A leucine near the end of the target chain stands out at this site, ringed by nonpolar side chains from the first and fourth helices of the starting binder. The target is a Fis family transcriptional regulator from an unclassified Pyrobaculum, and the binder is a 74-residue minibinder.

Target sequence: MRRRGVVKFVRRVGAVLAEQVAHYFGIPVEEARRLLDELVEKGEVRAVEIAGLKFYFVDPKEAAEVILGSVKPN

Starting binder: MSALEIVEELEKKLKKKRGDKYDDKIELMKKVAEEHPELSDEEFVKEIAKKDAYAAFMLYLFIYLLEKKKKEQQ

Predicted starting complex, target first:
């Protein structure tokens, strides 16, 4: 499994759930979650849990730019 | 900043970059902020998450950016 491909996908989307990684890479959700959690342990990805859902992203500012549409400092 | 003030700032930025794509999520956030004006930021995110986990994550990201901006000004 290419871990760099997963990180690149996470950055492109902004933030992902494990199900999105599983769907995109054609792997079981359990394996996608394990891989994402390994990346969190290694410091390559961050995670936050909201309402029982774990959102994975590389950097909060970067994720905000992709999702919210470029929230640059004035 | 009050919860309502936070949502109004997010609305301004989202309308500028995303148009009206997230208007339903903004309306949800405004309703909750008006019904529960004394919630902390963390409690506010959790309350939004009861109905829309993604809206709560968007709010989480925006609050993160606001707090980082305050630290940079100190």
């Amino acid at each position: 499994m290419r871990r760099r491909g997963v990180v690149k996908f996470v950055r492109r989307v902004g933030a992902v759930l494990a199900e999105q990684v599983a769907h995109y890479f054609g792997i079981p959700v359990e394996e996608a979650r394990r891989l994402l959690d390994e990346l969190v342990e290694k410091g390559e990805v961050r995670a936050v849990e909201i309402a029982g859902l774990k959102f994975y992203f590389v950097d909060p500012k970067e994720a905000a730019e992709v999702i919210l549409g470029s929230v640059k400092p004035n | 900043m009050s919860a309502l003030e936070i949502v109004e700032e997010l609305e301004k930025k989202l309308k500028k970059k995303r148009g009206d794509k997230y208007d339903d999520k903004i309306e949800l956030m405004k309703k909750v902020a008006e019904e529960h004006p004394e919630l902390s930021d963390e409690e506010f995110v959790k309350e939004i998450a009861k109905k829309d986990a993604y809206a709560a994550f968007m709010l989480y990201l925006f609050i993160y950016l606001l707090e980082k901006k305050k630290k940079e000004q100190q």

That leucine is target L68. The binder's fourth helix also lies across the target's strands and the helix beginning at target P60. All structures and outcomes here are computed predictions, not measurements. Each candidate is compared with its parent, the best design so far.

## K68S

Problem: Can you tell me whether binder substitution K68S improves or worsens predicted binding?

Solution: Neither; it looks neutral. Binder K68, on helix 4, rests against target K61, bringing like charges together. Serine makes no lasting contact, so any relief from repulsion may be offset by lost packing. The parent stays.

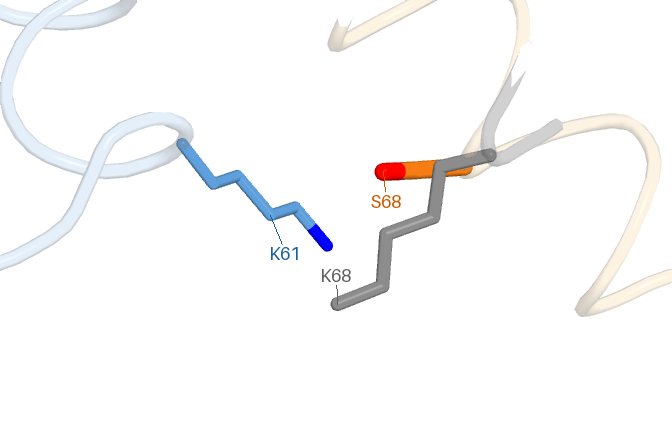
K68S beside target K61, with the old side chain gray, the new one orange and the target blue. In every panel, a dashed line is a polar contact in that particular model; the text goes by what most predictions agree on, which may be fewer bonds.

## L61E

Problem: Is L61E in the binder an upgrade?

Solution: No, it is a large predicted downgrade. Binder L61, on helix 4, fits against target P60, A63 and A64. With glutamate, the binder cannot be placed reliably, plausibly because burying a charge against this nonpolar patch is costly.

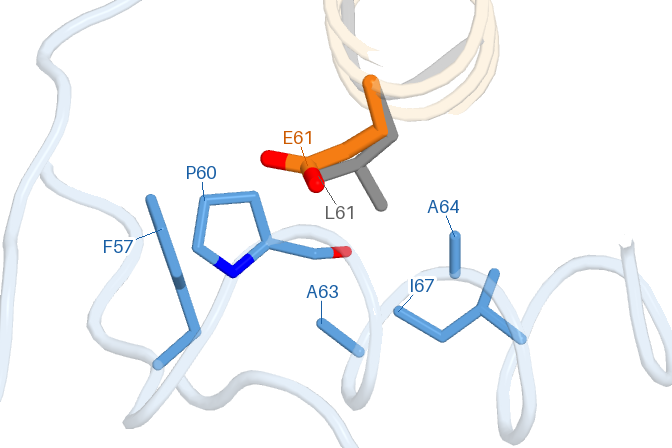
L61E laid onto the parent's pose, near target P60, A63, A64 and I67.

## F57Y

Problem: If the parent acquires F57Y, which direction is binding expected to move?

Solution: Sharply downward, most likely. Binder F57, on helix 4, nestles among target A15, V48, I50, F55 and F57. The candidate sits differently, with its tyrosine touching target F55, F57 and A63. The only addition is a hydroxyl, which suggests that this greasy pocket accommodates a polar tip poorly.

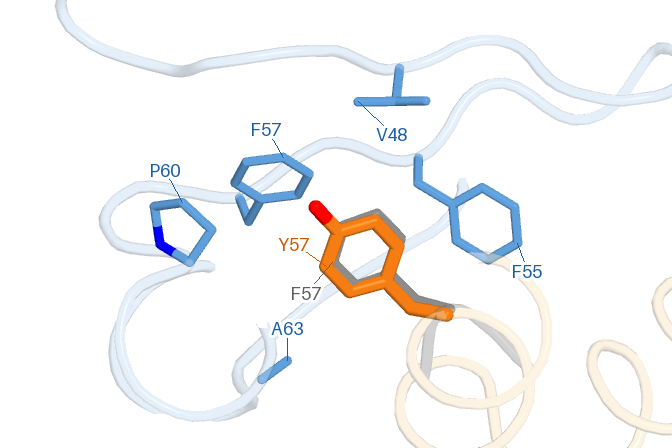
F57Y with the parent laid onto the new pose, near target V48, F55, F57 and A63.

## L61A

Problem: Following L61A, how does the binder compare with the parent?

Solution: It is predicted to bind far worse. Leucine's packing against target P60, A63 and A64 gives way to an uncertain placement. Alanine adds no charge, so the likely fault it shares with glutamate is the loss of a large nonpolar side chain.

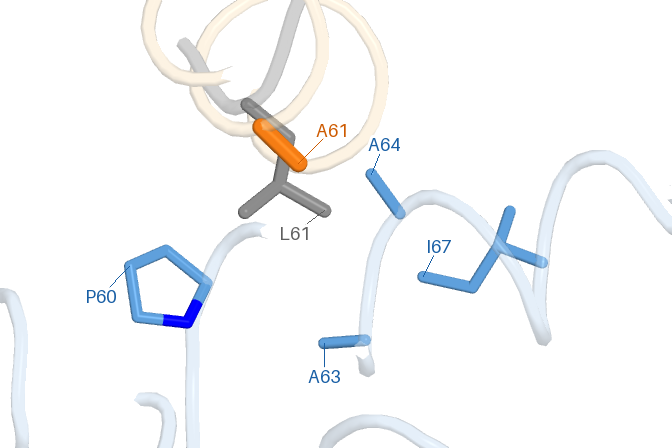
L61A with target P60, A63, A64 and I67.

## Y64W

Problem: Does Y64W in the binder improve or worsen modelled binding?

Solution: Neither; it looks about the same. Binder Y64, on helix 4, leans on target P60. The larger tryptophan also reaches target K61, but binder L65 and K68 lose their contact with that lysine. The trade appears even, and the parent stays.

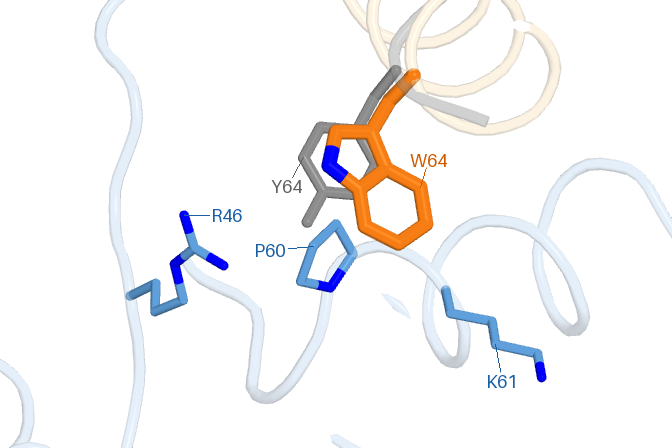
Y64W with target R46, P60 and K61.

## L10P and R18F

Problem: Is the binder pair L10P and R18F an upgrade?

Solution: No, the prediction is a steep downgrade. On the parent's helix 1, L10 touches target L68 and R18 hydrogen-bonds to the backbone of target V66. The candidate has no dependable pose. Proline can disrupt a helix, and a phenylalanine side chain cannot donate that bond, but their effects cannot be separated here.

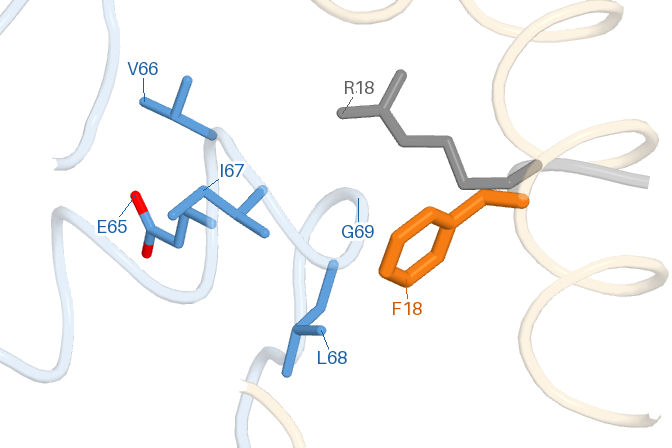
R18F laid onto the parent's pose, beside target E65 through G69.

## F57M and L65K

Problem: Suppose the parent acquires F57M and L65K; which way does predicted binding move?

Solution: Far downward, most likely. On helix 4, binder F57 fills the pocket on the target's strands, while L65 meets target K61 and A64. The candidate's placement is unresolved. Losing the aromatic ring could be responsible, as could putting a positive charge near target K61, or both.

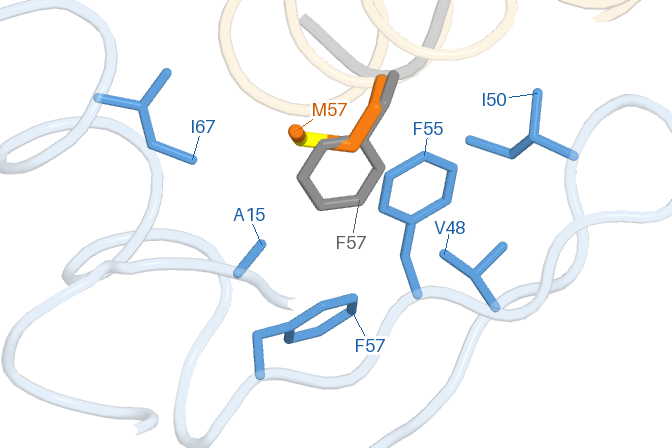
F57M with target A15, V48, I50, F55, F57 and I67.

## K17N

Problem: Following K17N, how does the binder compare with the parent?

Solution: It is predicted to bind better. Binder K17, on helix 1, lies against target G69. Asparagine keeps that contact and adds a hydrogen bond to the backbone of target L68, while binder K68 loses its packing against target K61. The shorter polar side chain seems well placed for the end of the target's helix. K17N is carried forward.

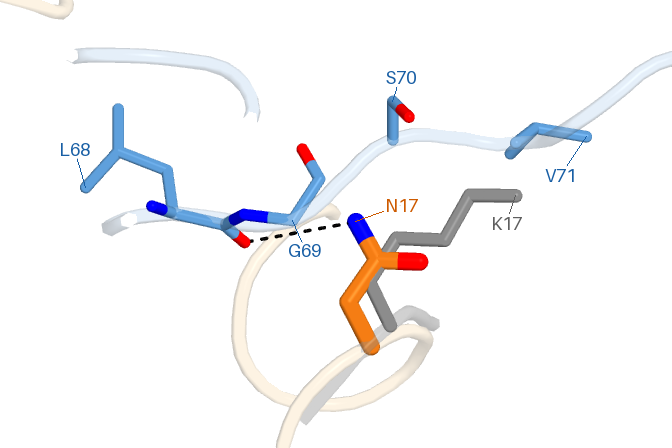
K17N with target L68, G69, S70 and V71.

## N17S and A56R

Problem: Can you tell me whether binder substitutions N17S and A56R together improve or worsen predicted binding?

Solution: They improve it. Serine preserves the bond to the backbone of target L68 and the contact with target G69. On helix 4, binder A56 only grazes target I50, whereas the longer arginine lies against it.

Elsewhere, binder R18 gains a bond to the backbone of target I67, and binder A53 and Y54 meet target I50 and F55, respectively. The broader contact may explain the gain, though neither substitution can be credited alone. Both pass into the new parent.

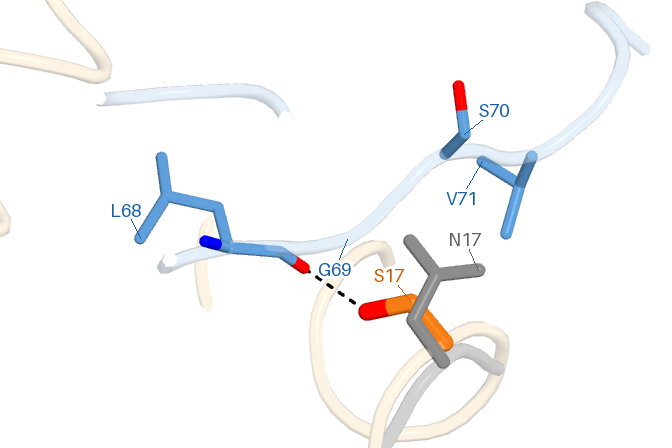
N17S with target L68, G69, S70 and V71.

## E11D

Problem: Is E11D in the binder an upgrade?

Solution: No, it is predicted to be more of a sidegrade. Neither acid holds a lasting target contact from this spot on helix 1, so shortening the side chain probably leaves the interface alone. The parent keeps E11.

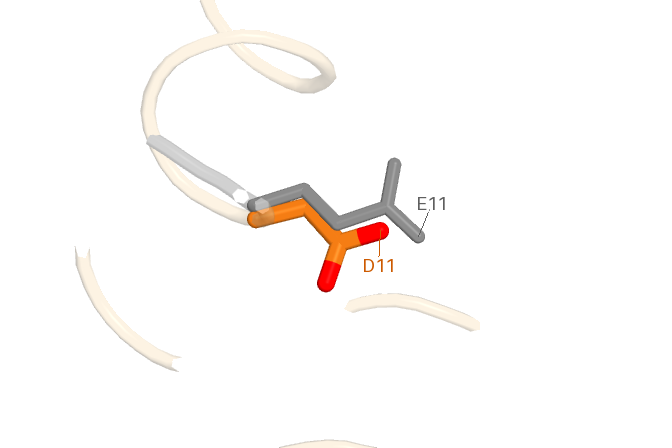
E11D, with no target residue close enough to draw.

## R18Q

Problem: If the parent acquires R18Q, which direction is binding expected to move?

Solution: Steeply downward, most likely. Binder R18 hydrogen-bonds to the backbone of target V66 and I67, and with glutamine no trustworthy pose emerges. Glutamine can donate hydrogen bonds too, so arginine's reach or its broad, charged tip may be what matters.

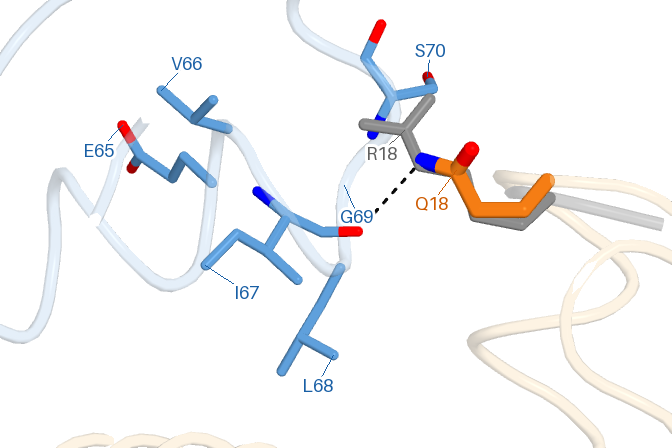
R18Q beside target E65 through S70.

## R18N

Problem: Following R18N, how does the binder compare with the parent?

Solution: Its computed binding is much worse. Asparagine keeps the bond to the backbone of target I67 but drops the one to V66. Binder K13 also loses its bond to the backbone of target G69. As with glutamine, a shorter, neutral amide seems unable to stand in for arginine.

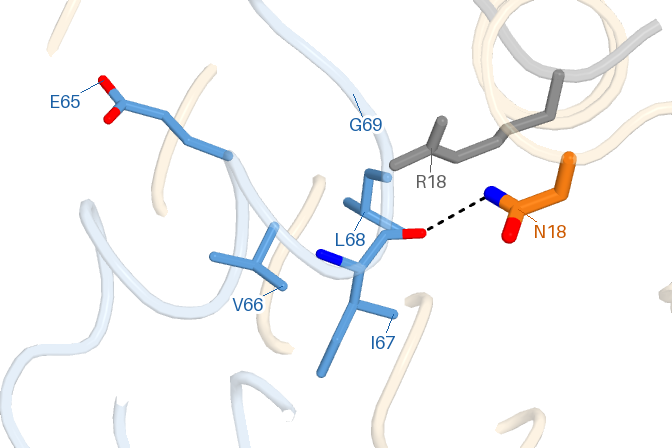
R18N beside target E65 through G69.

## K13E

Problem: Does K13E in the binder improve or worsen predicted binding?

Solution: It improves it. Binder K13, on helix 1, bonds to the backbone of target G69. Glutamate instead lies along target V71 and K72 and bonds to the backbone of K72. Binder R18 also gains contact with target L68, binder Y22 bonds to the backbone of target I67, and binder F62 meets target V71.

A carboxylate can accept a hydrogen bond from a backbone NH, which may help settle the target's tail against the binder. K13E joins the parent.

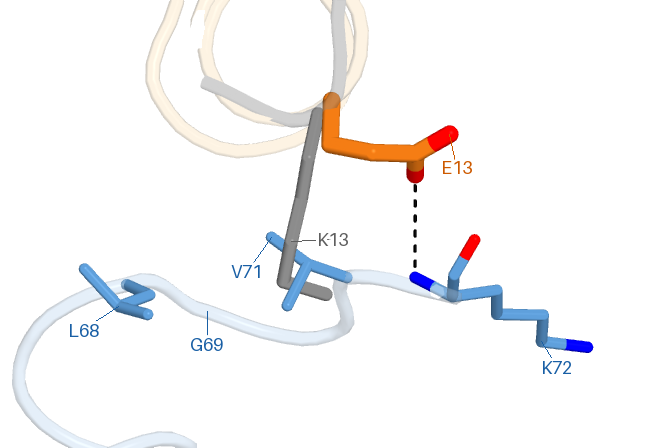
K13E with target L68, G69, V71 and K72.

## A53L and Y54R

Problem: Is the binder pair A53L and Y54R an upgrade?

Solution: No, it is modelled as a severe downgrade. On the parent's helix 4, A53 touches target F55, and Y54 touches target F55 and I67. The candidate adopts another pose, in which its leucine only brushes target L53 and its arginine finds no stable partner. Crowding at binder position 53 or loss of the ring at 54 could each contribute.

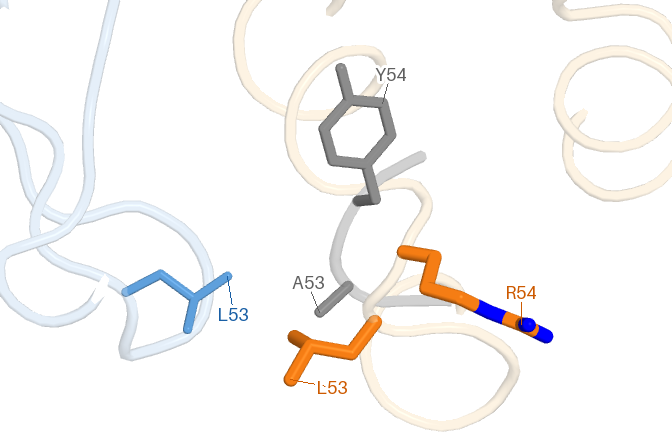
A53L and Y54R near target L53, with the parent laid onto the new pose.

## R56I

Problem: Suppose the parent acquires R56I; which way does predicted binding move?

Solution: Well downward, most likely. Both side chains contact target I50, but the surroundings shift. Binder F57 trades target I50 for I67, and binder Y60 picks up I50. Binder R18 moves a backbone bond from target I67 to E65, and binder E13 loses its bond to target K72.

Earlier parents tolerate alanine here, so the stiff, branched isoleucine may be disturbing its neighbours. The contacts do not fully explain so large a drop.

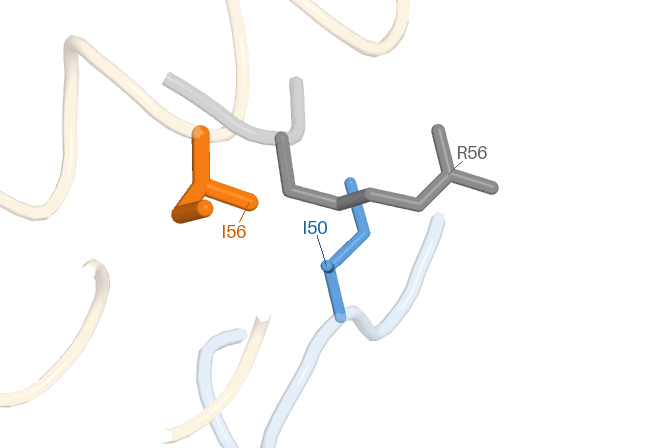
R56I beside target I50.

## L65I

Problem: Following L65I, how does the binder compare with the parent?

Solution: It is expected to bind comparably. From helix 4, both leucine and isoleucine rest against target A64 and P73, suggesting that this spot accepts either nonpolar shape. The parent keeps L65.

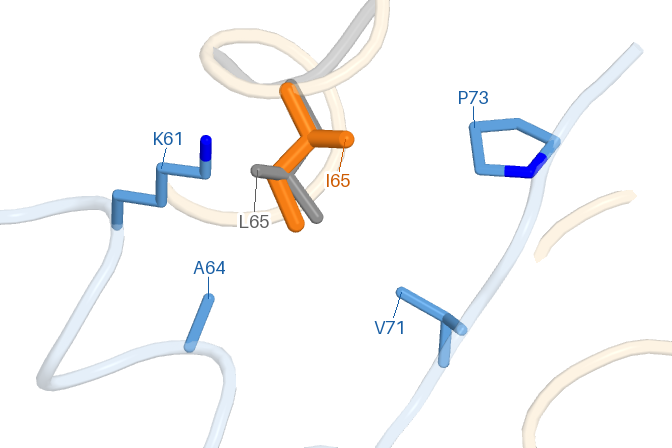
L65I with target K61, A64, V71 and P73.

## The resulting binder

The best design overall is the K13E candidate, which differs from the start by K13E, K17S and A56R. It is predicted to bind far better than the starting binder, and its interface is modelled with confidence.

Final sequence: MSALEIVEELEKELKKSRGDKYDDKIELMKKVAEEHPELSDEEFVKEIAKKDAYARFMLYLFIYLLEKKKKEQQ

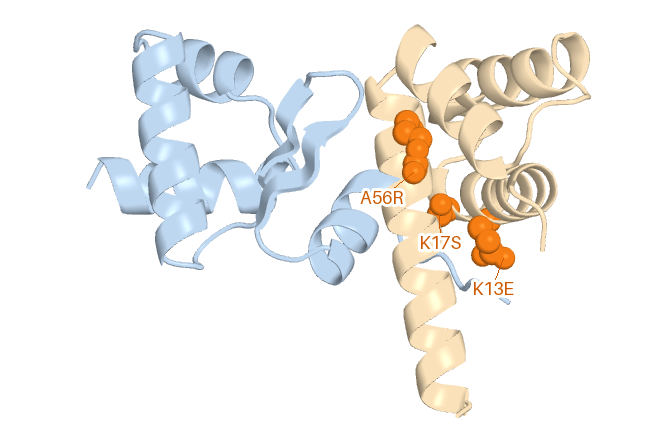
The whole final complex, with the target pale blue, the binder pale orange and side chains that differ from the start as orange spheres.

## What this target wants

The predictions favor a nonpolar core on binder helix 4, with phenylalanine at 57 for the pocket on the target's strands and leucine at 61 against target P60, A63, A64 and I67. Binder L10, L14, M58 and F62 surround target L68. Nearby, the favored binder keeps a small A53 and an aromatic Y54, and lays a long, flexible R56 on target I50.

Around that core, the predictions favor hydrogen bonds from helix 1 to the target's backbone: arginine at binder position 18, a short polar serine or asparagine at 17, and glutamate at 13. Binder positions 11, 64, 65 and 68 tolerate the single substitutions tried.

The predictions argue against charging or shrinking binder L61, adding a hydroxyl to binder F57, replacing R18 with an amide side chain, or putting isoleucine at 56. They also disfavor L10P with R18F, F57M with L65K, and A53L with Y54R, each judged only as a pair.